# Shaping a nanobody against the protein component of ribonuclease P

A lysine projects from a helix of the target, and the starting nanobody gathers a phenylalanine, a tyrosine and an arginine around it. The target is the ribonuclease P protein component, and the site stretches from that helix onto strands bearing leucine, tyrosines and more lysines. All structures and binding effects described here are computed predictions, with nothing measured.

Target sequence: MRRVVKREHRILKNEQFQNIIKNGKLTKTPLCYGYFAPNELETLRVGVAVSKKIGNAVTRNKIKRQIKAIVRPYIKTHTGDFIIVAKKEINNSSFGDLVDAIAKIFDSNGD

Starting nanobody: EVQLVESGGGLVQAGGSLRLSCAASGRTFSTHSYGWFRQAPGKERTFVARIIVDVDETYYADSVKGRFTISRDNAKNTVYLQMNSLKPEDTAIYYCAADEVSDGGDREYYWGQGTQVTVSS

The predicted pose of the binder on its target:
């Protein structure tokens, strides 16, 4: 699978991930939740979570790839730690709907 | 506002199991997530497990992954922590937490009083 977000722009440690989920500012969209916390790195880091209830491994990996691809352009314009948690409504949505949902998350924070 | 009451703690030998319960009451329909946290003597409260209500997504601290399971019974407004293969380092006061999200995305947490879990060698 091609990597669309470099290692320095990914949330790698579970502790970091859970702290952002716990304390981060939440943006709700029709297709996903966006959690945001500022970081002292002046870089963008992104984590993506897709529940097993959304689909099998193939489906979940496809959704993760789509989200990462949509997020990549924000590396140049945003900083901070973002976690995107997919909702099951993604299964009945277009790619354009997902683009719009993720834009709402990034328009709210981090620029 | 949500009120949380934990139960099910106690003394257990290493390798044993316990099931903690957290009964939620009040305005539970607005709760975004529930979690379990623990505090060992002289240490800070640390994350154990979380369930996000709407998406039923679960998260675990690395130290408990594969051994502990968080779950929820919507009909009873009760959150559970099934703890298997317990170790002495799991000894702590376990706290249930619930968070609500305000307009604008800020988080507010409600906490239970805690229940003691002691794991003997």
């Amino acid at each position: 699978m091609r990597r669309v977000v470099k290692r320095e722009h990914r949330i790698l440690k579970n502790e970091q991930f859970q702290n952002i989920i716990k304390n981060g500012k939440l943006t709700k969209t029709p297709l996903c939740y966006g959690y945001f916390a500022p970081n002292e790195l002046e870089t963008l880091r992104v984590g993506v979570a897709v529940s097993k209830k959304i689909g099998n491994a193939v489906t979940r990996n496809k959704i993760k790839r789509q989200i990462k691809a949509i997020v990549r352009p924000y590396i140049k314009t945003h900083t901070g730690d973002f976690i995107i948690v997919a909702k099951k409504e993604i299964n009945n949505s277009s790619f354009g709907d997902l683009v719009d949902a993720i834009a709402k998350i990034f328009d709210s924070n981090g620029d | 506002e949500v009120q949380l009451v934990e139960s099910g703690g106690g003394l257990v030998q290493a390798g044993g199991s316990l099931r903690l319960s957290c009964a939620a009451s009040g305005r539970t329909f607005s709760t975004h997530s529930y979690g379990w946290f623990r505090q060992a003597p002289g240490k800070e409260r640390t994350f154990v497990a979380r369930i996000i209500v709407d998406v039923d997504e679960t998260y675990y601290a690395d130290s408990v992954k594969g051994r502990f399971t968080i779950s929820r019974d919507n009909a009873k407004n009760t959150v559970y922590l099934q703890m298997n293969s317990l170790k002495p380092e799991d000894t702590a006061i376990y706290y249930c937490a619930a968070d609500e999200v305000s307009d604008g995305g800020d988080r507010e947490y409600y906490w239970g009083q805690g229940t003691q879990v002691t794991v003997s060698s």

Numbering is sequential along each chain and follows no antibody scheme. Each round makes replacements in the baseline, the best binder so far, within its recognition loops CDR1, CDR2 and CDR3.

1. What does R50V do in CDR2? Predicted affinity is far lower. The binder's Arg50 lies against target Ile21 and Lys22, the helix lysine, and with valine there is no reliable binding pose. A short, branched side chain probably cannot reach the helix.

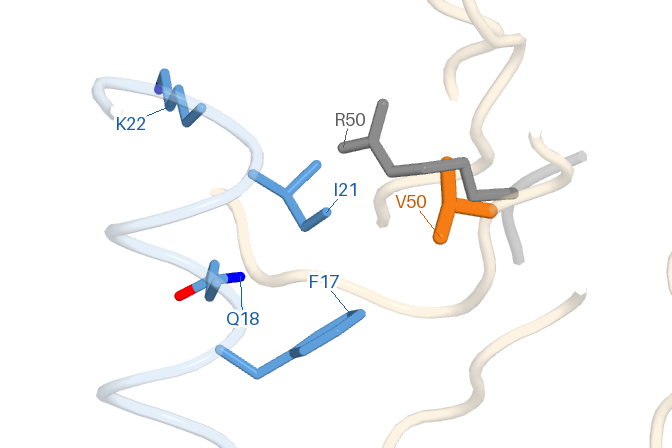
R50V near target Gln18, Ile21 and Lys22, with the old side chain gray, the new one orange and target residues blue. Here and below, any dashes link polar atoms that lie close in one sampled model; a bond that most other predictions lack is treated as absent in the text.

2. How does Y59N, further along CDR2, fare? It gives lower predicted affinity. The tyrosine rests on target Phe17 and Gln18, whereas asparagine finds no lasting contact, suggesting that a ring is useful here. Binder Asp54 also loses its salt bridge to target Lys87.

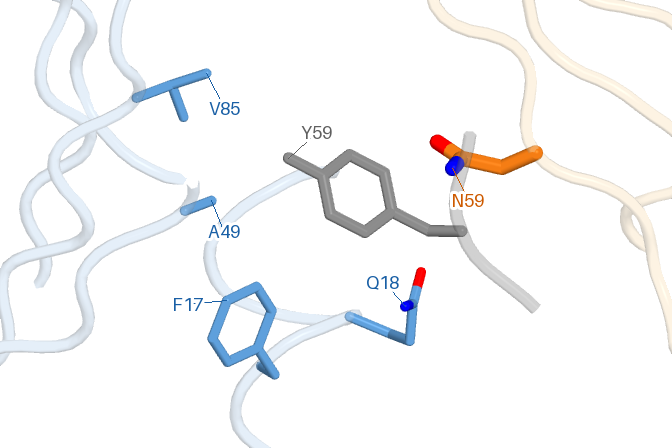
Y59N beside target Phe17 and Gln18.

3. What follows from Y109D in CDR3? Predicted affinity is lower. The tyrosine lies along target Lys22 and hydrogen-bonds to its backbone, while aspartate only grazes it. An opposite charge is apparently a poor substitute for the ring's reach and surface. Contacts shift elsewhere too, with binder Asp62 letting go of target Asn14.

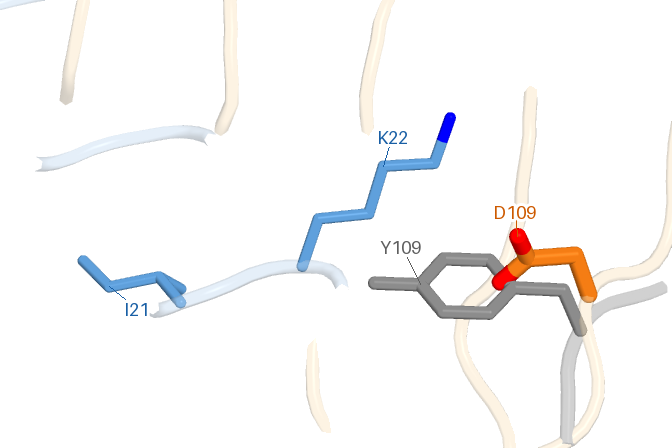
Y109D with target Ile21 and Lys22.

4. What if CDR2 and CDR3 each receive a leucine, as D54L+G105L? Predicted affinity is much lower, and no convincing pose emerges. In the baseline, binder Asp54 hydrogen-bonds to target Tyr33 and pairs with target Lys87, while binder Gly105 bonds backbone to backbone with target Leu26. Leucine cannot make the aspartate's polar bonds and may crowd the glycine's position, but the effects cannot be separated.

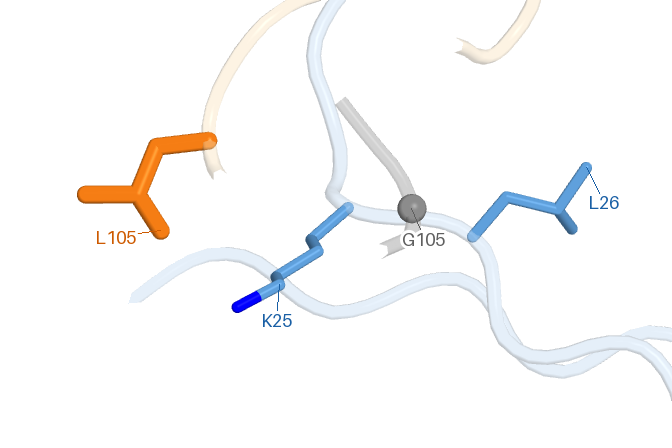
G105L, overlaid on the baseline pose, near target Lys25 and Leu26.

5. How does Y59H in CDR2 compare? Predicted affinity is higher, and this becomes the baseline. Histidine keeps the tyrosine's contact with target Gln18 but leaves Phe17. Binder Arg50 gains a hydrogen bond to that glutamine and leaves target Lys22, which framework Trp111 now meets. Binder Val101 reaches target Lys28, although binder Gly105 loses its backbone bond. A compact polar ring may preserve packing that asparagine cannot, while letting its neighbors settle.

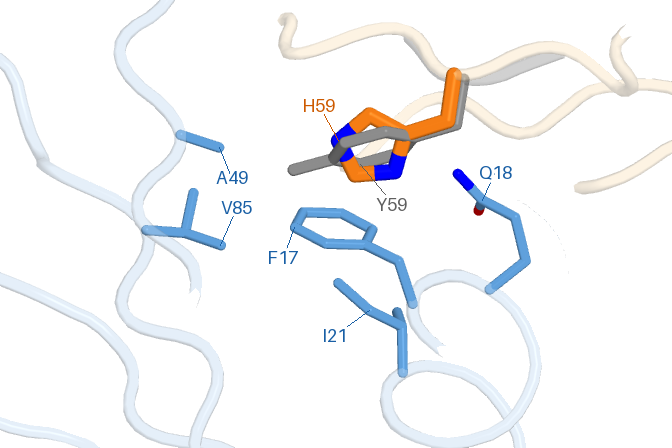
Y59H among target Phe17, Gln18 and Ile21.

6. What happens with H32N in CDR1? The variant has lower predicted affinity. The histidine nestles against target Leu26 and Tyr33 and hydrogen-bonds to Tyr35. Asparagine retains only the leucine contact, so it seems too small to span this patch of the strands.

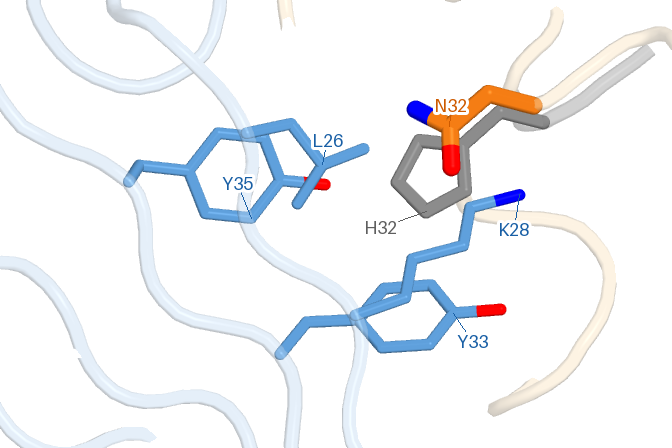
H32N facing target Leu26, Tyr33 and Tyr35.

7. And when that replacement joins one in CDR2, as H32N+V55L? Predicted affinity is lower than the baseline's. Where binder Val55 touches target Lys87, leucine also reaches target Tyr33 and Val85. Binder Asn32, however, merely brushes the patch that histidine holds, and the added packing apparently does not compensate.

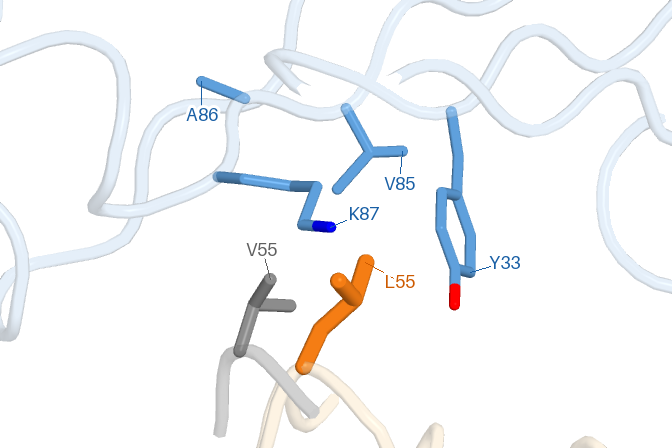
V55L beside target Tyr33, Val85 and Lys87.

8. What is the effect of R107H in CDR3? Far lower affinity is predicted. The arginine hydrogen-bonds to the backbone of target Ile21 and Gly24 and leans on Tyr35. Histidine keeps only the bond to Gly24, and the nanobody shifts on the target. Arginine's length and broad, hydrogen-donating tip probably let it engage helix and strand together.

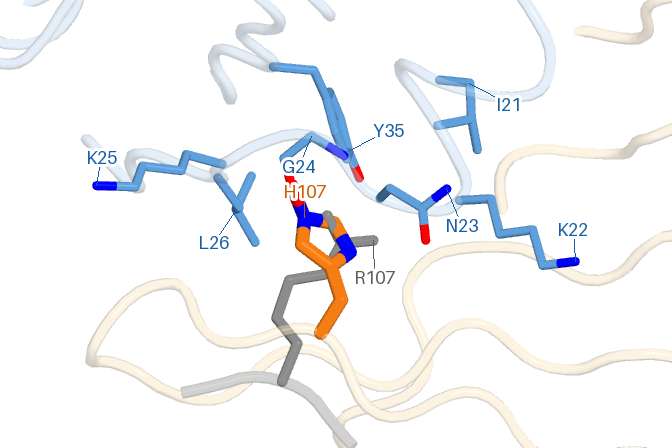
R107H with target Ile21, Gly24 and Tyr35.

9. How does CDR3 respond to V101P? Predicted affinity comes out much lower. Valine makes nonpolar contact with target Leu26 and Lys28, whereas the proline variant cannot be placed with confidence. Proline is also nonpolar, so its constraint on the loop's backbone is a likely cause.

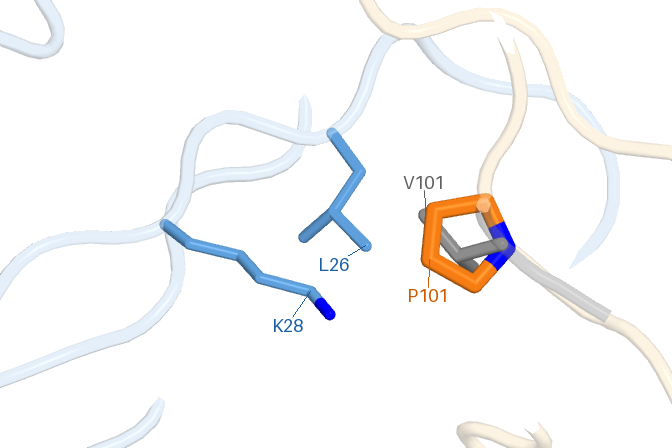
V101P, overlaid on the baseline pose, near target Leu26 and Lys28.

10. What does an aromatic ring do in CDR2, with R50Y? Predicted affinity is far lower. Tyrosine still touches target Ile21 but lacks the arginine's hydrogen bond to Gln18, and binder His59 also loses its packing on that glutamine. New contacts with target Ala49 and Ser51 do not offset this. Together with the valine result, it suggests a need for both length and a flexible polar end.

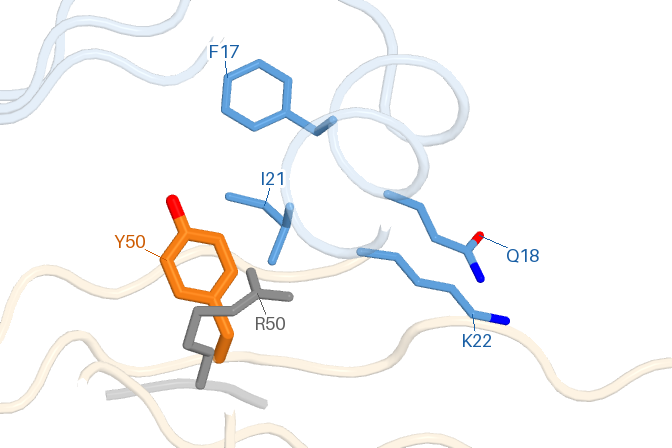
R50Y near target Gln18, Ile21 and Lys22.

11. What comes of I52S in CDR2? The result is much lower predicted affinity, with no dependable pose. The isoleucine only skims target Tyr33, Tyr35 and Val85, so its contacts do not explain so large a loss. Its bulk may instead support the loop's shape.

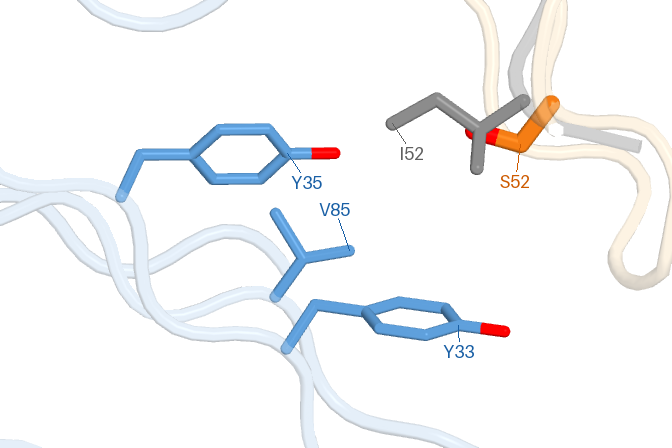
I52S, overlaid on the baseline pose, with target Tyr33, Tyr35 and Val85.

12. How does V55L+D103S, spanning CDR2 and CDR3, turn out? Predicted affinity is higher, and both replacements join Y59H in the baseline. Binder Leu55 adds target Tyr33 to the valine's contact with Lys87. Binder Asp54 switches its salt bridge from target Lys87 to Lys28, binder Asp56 gains a backbone hydrogen bond to target Lys53, and binder Gly105 recovers its bond to target Leu26. Neither aspartate nor serine at binder position 103 has a steady partner, but the gain cannot be assigned to either replacement alone.

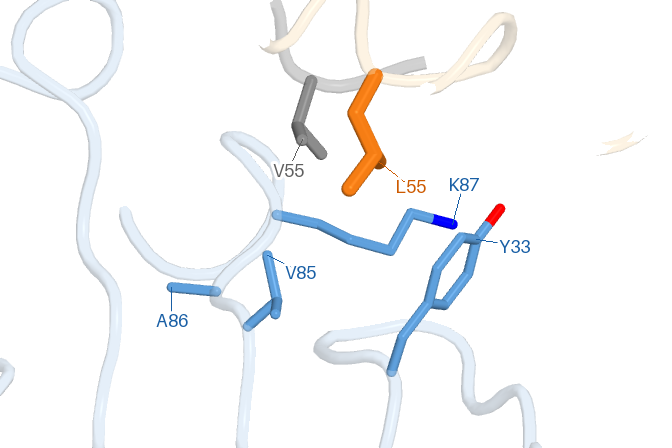
V55L with target Tyr33, Val85, Ala86 and Lys87.

13. What does H32N in CDR1 do on this baseline? Predicted affinity is far lower. Histidine still links target Leu26, Tyr33 and Tyr35, and with asparagine the pose is now uncertain. The penalty exceeds that in round 6, showing how a replacement's effect can depend on the surrounding design.

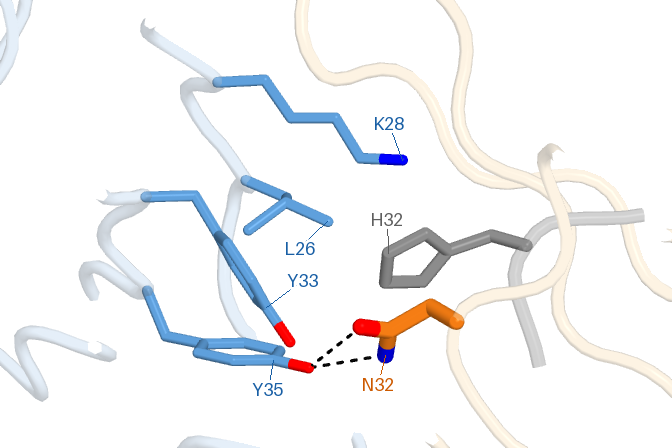
H32N near target Leu26, Lys28, Tyr33 and Tyr35.

14. What about reversing a CDR3 charge with E108K? Higher affinity is predicted, so the baseline takes on this replacement. Neither glutamate nor lysine touches the target consistently, and the only contact change is the loss of a hydrogen bond between binder His59 and target Gln18. The contacts do not explain the gain, and simple charge attraction is an unlikely reason at so lysine-rich a site.

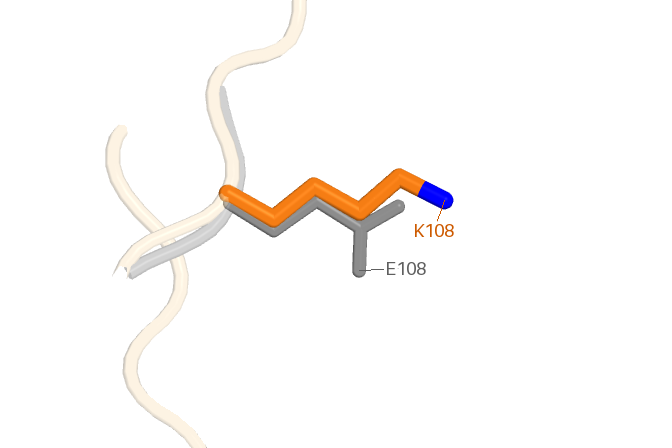
E108K, with no target residue close enough to be drawn.

15. Where does H32P+V101N, in CDR1 and CDR3, lead? It leads to much lower predicted affinity and no trustworthy pose. Both original residues rest on target Leu26, and the histidine also engages target Tyr33 and Tyr35. Proline removes the hydrogen-bonding ring and asparagine puts a polar group at a nonpolar contact, so either or both could be responsible.

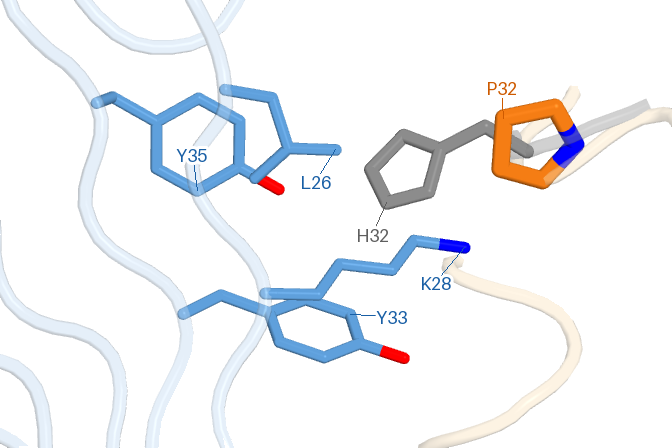
H32P, overlaid on the baseline pose, beside target Leu26, Tyr33 and Tyr35.

16. What happens when G105W adds a large side chain to CDR3? Predicted affinity is lower. Tryptophan spreads over target Gly24, Lys25 and Phe36, but the glycine's backbone bond to target Leu26 disappears, and binder Arg107 comes off target Tyr35. The extra surface seems to cost the loop its close fit.

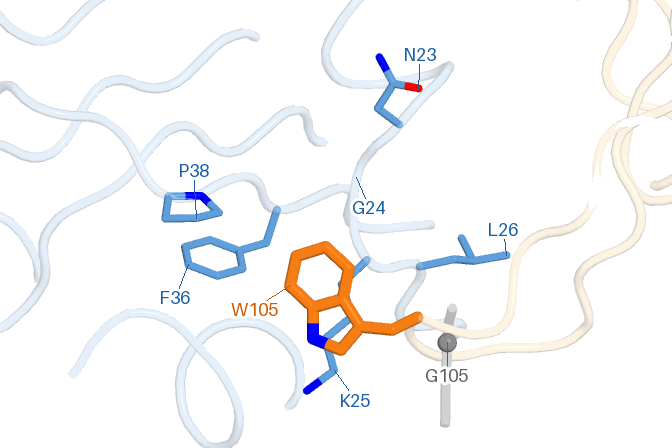
G105W among target Gly24, Lys25, Leu26 and Phe36.

17. How does the CDR3 pair G104K+R107P perform? Its predicted affinity is far lower, and the complex has no well-defined arrangement. Binder Gly104 only brushes target Lys25, while binder Arg107 bonds to the target backbone in a way proline cannot. Round 8 makes the arginine's loss a plausible cause, though the new lysine may contribute.

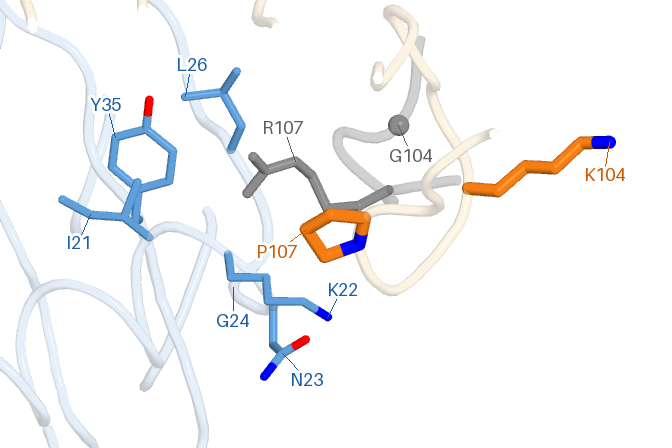
G104K+R107P, overlaid on the baseline pose, near target Ile21, Gly24 and Tyr35.

18. What do the conservative CDR2 replacements I52L+D54N bring? Predicted affinity is much lower, with no secure pose. Binder Asp54 pairs with target Lys28 and hydrogen-bonds to target Tyr33, and asparagine removes its charge. Binder Ile52 lightly touches target Tyr33 and Tyr35, and leucine's different branching could disturb the loop. This round cannot tell the two effects apart.

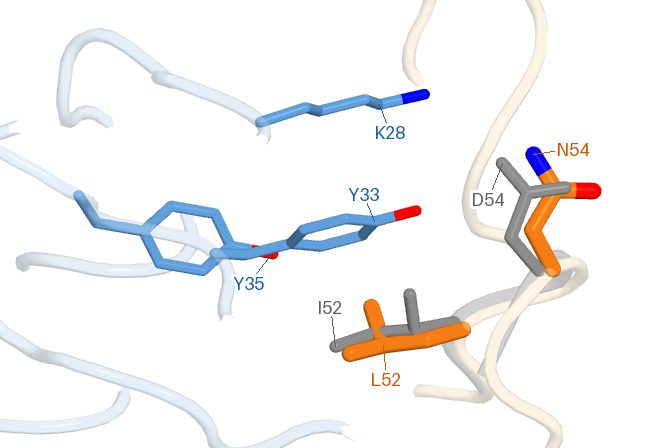
I52L+D54N, overlaid on the baseline pose, with target Lys28, Tyr33 and Tyr35.

The best design carries V55L+Y59H+D103S+E108K. Its predicted affinity is far higher than the starting nanobody's, and its interface is modelled with confidence.

Final sequence: EVQLVESGGGLVQAGGSLRLSCAASGRTFSTHSYGWFRQAPGKERTFVARIIVDLDETHYADSVKGRFTISRDNAKNTVYLQMNSLKPEDTAIYYCAADEVSSGGDRKYYWGQGTQVTVSS

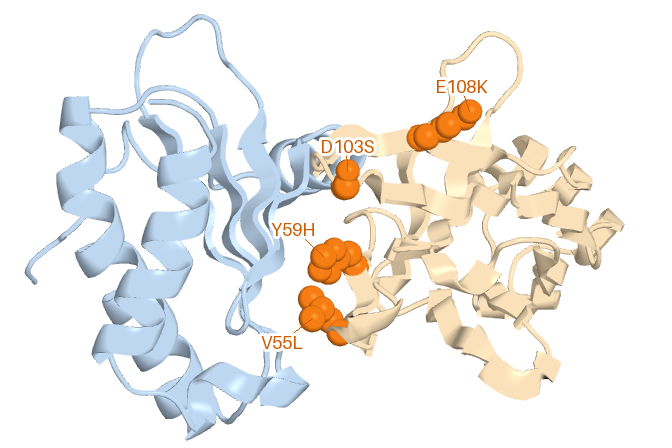
The final complex, with the target pale blue, the binder pale orange and side chains that differ from the start as orange spheres.

Along the target's helix, the predictions favor long polar side chains and rings. Binder Arg50 and His59 meet target Gln18, binder Tyr109 joins framework Phe37 and Trp111 around target Lys22, and binder Arg107 bonds to the backbone of target Ile21 and Gly24.

On the strands, they favor binder His32 against target Leu26, Tyr33 and Tyr35, supported by nonpolar side chains at binder positions 52, 55 and 101. They also favor keeping the binder's acidic Asp54 beside a target lysine and its small Gly105 close to the target backbone. Binder Leu55 and Ser103 are supported only as a pair, and binder Lys108 helps for reasons the contacts leave open.

The changes to avoid, by these predictions, are replacing either contact arginine, trading interface rings for asparagine or aspartate, shrinking binder Ile52, putting proline at loop contacts, and adding bulk at the expense of a backbone hydrogen bond.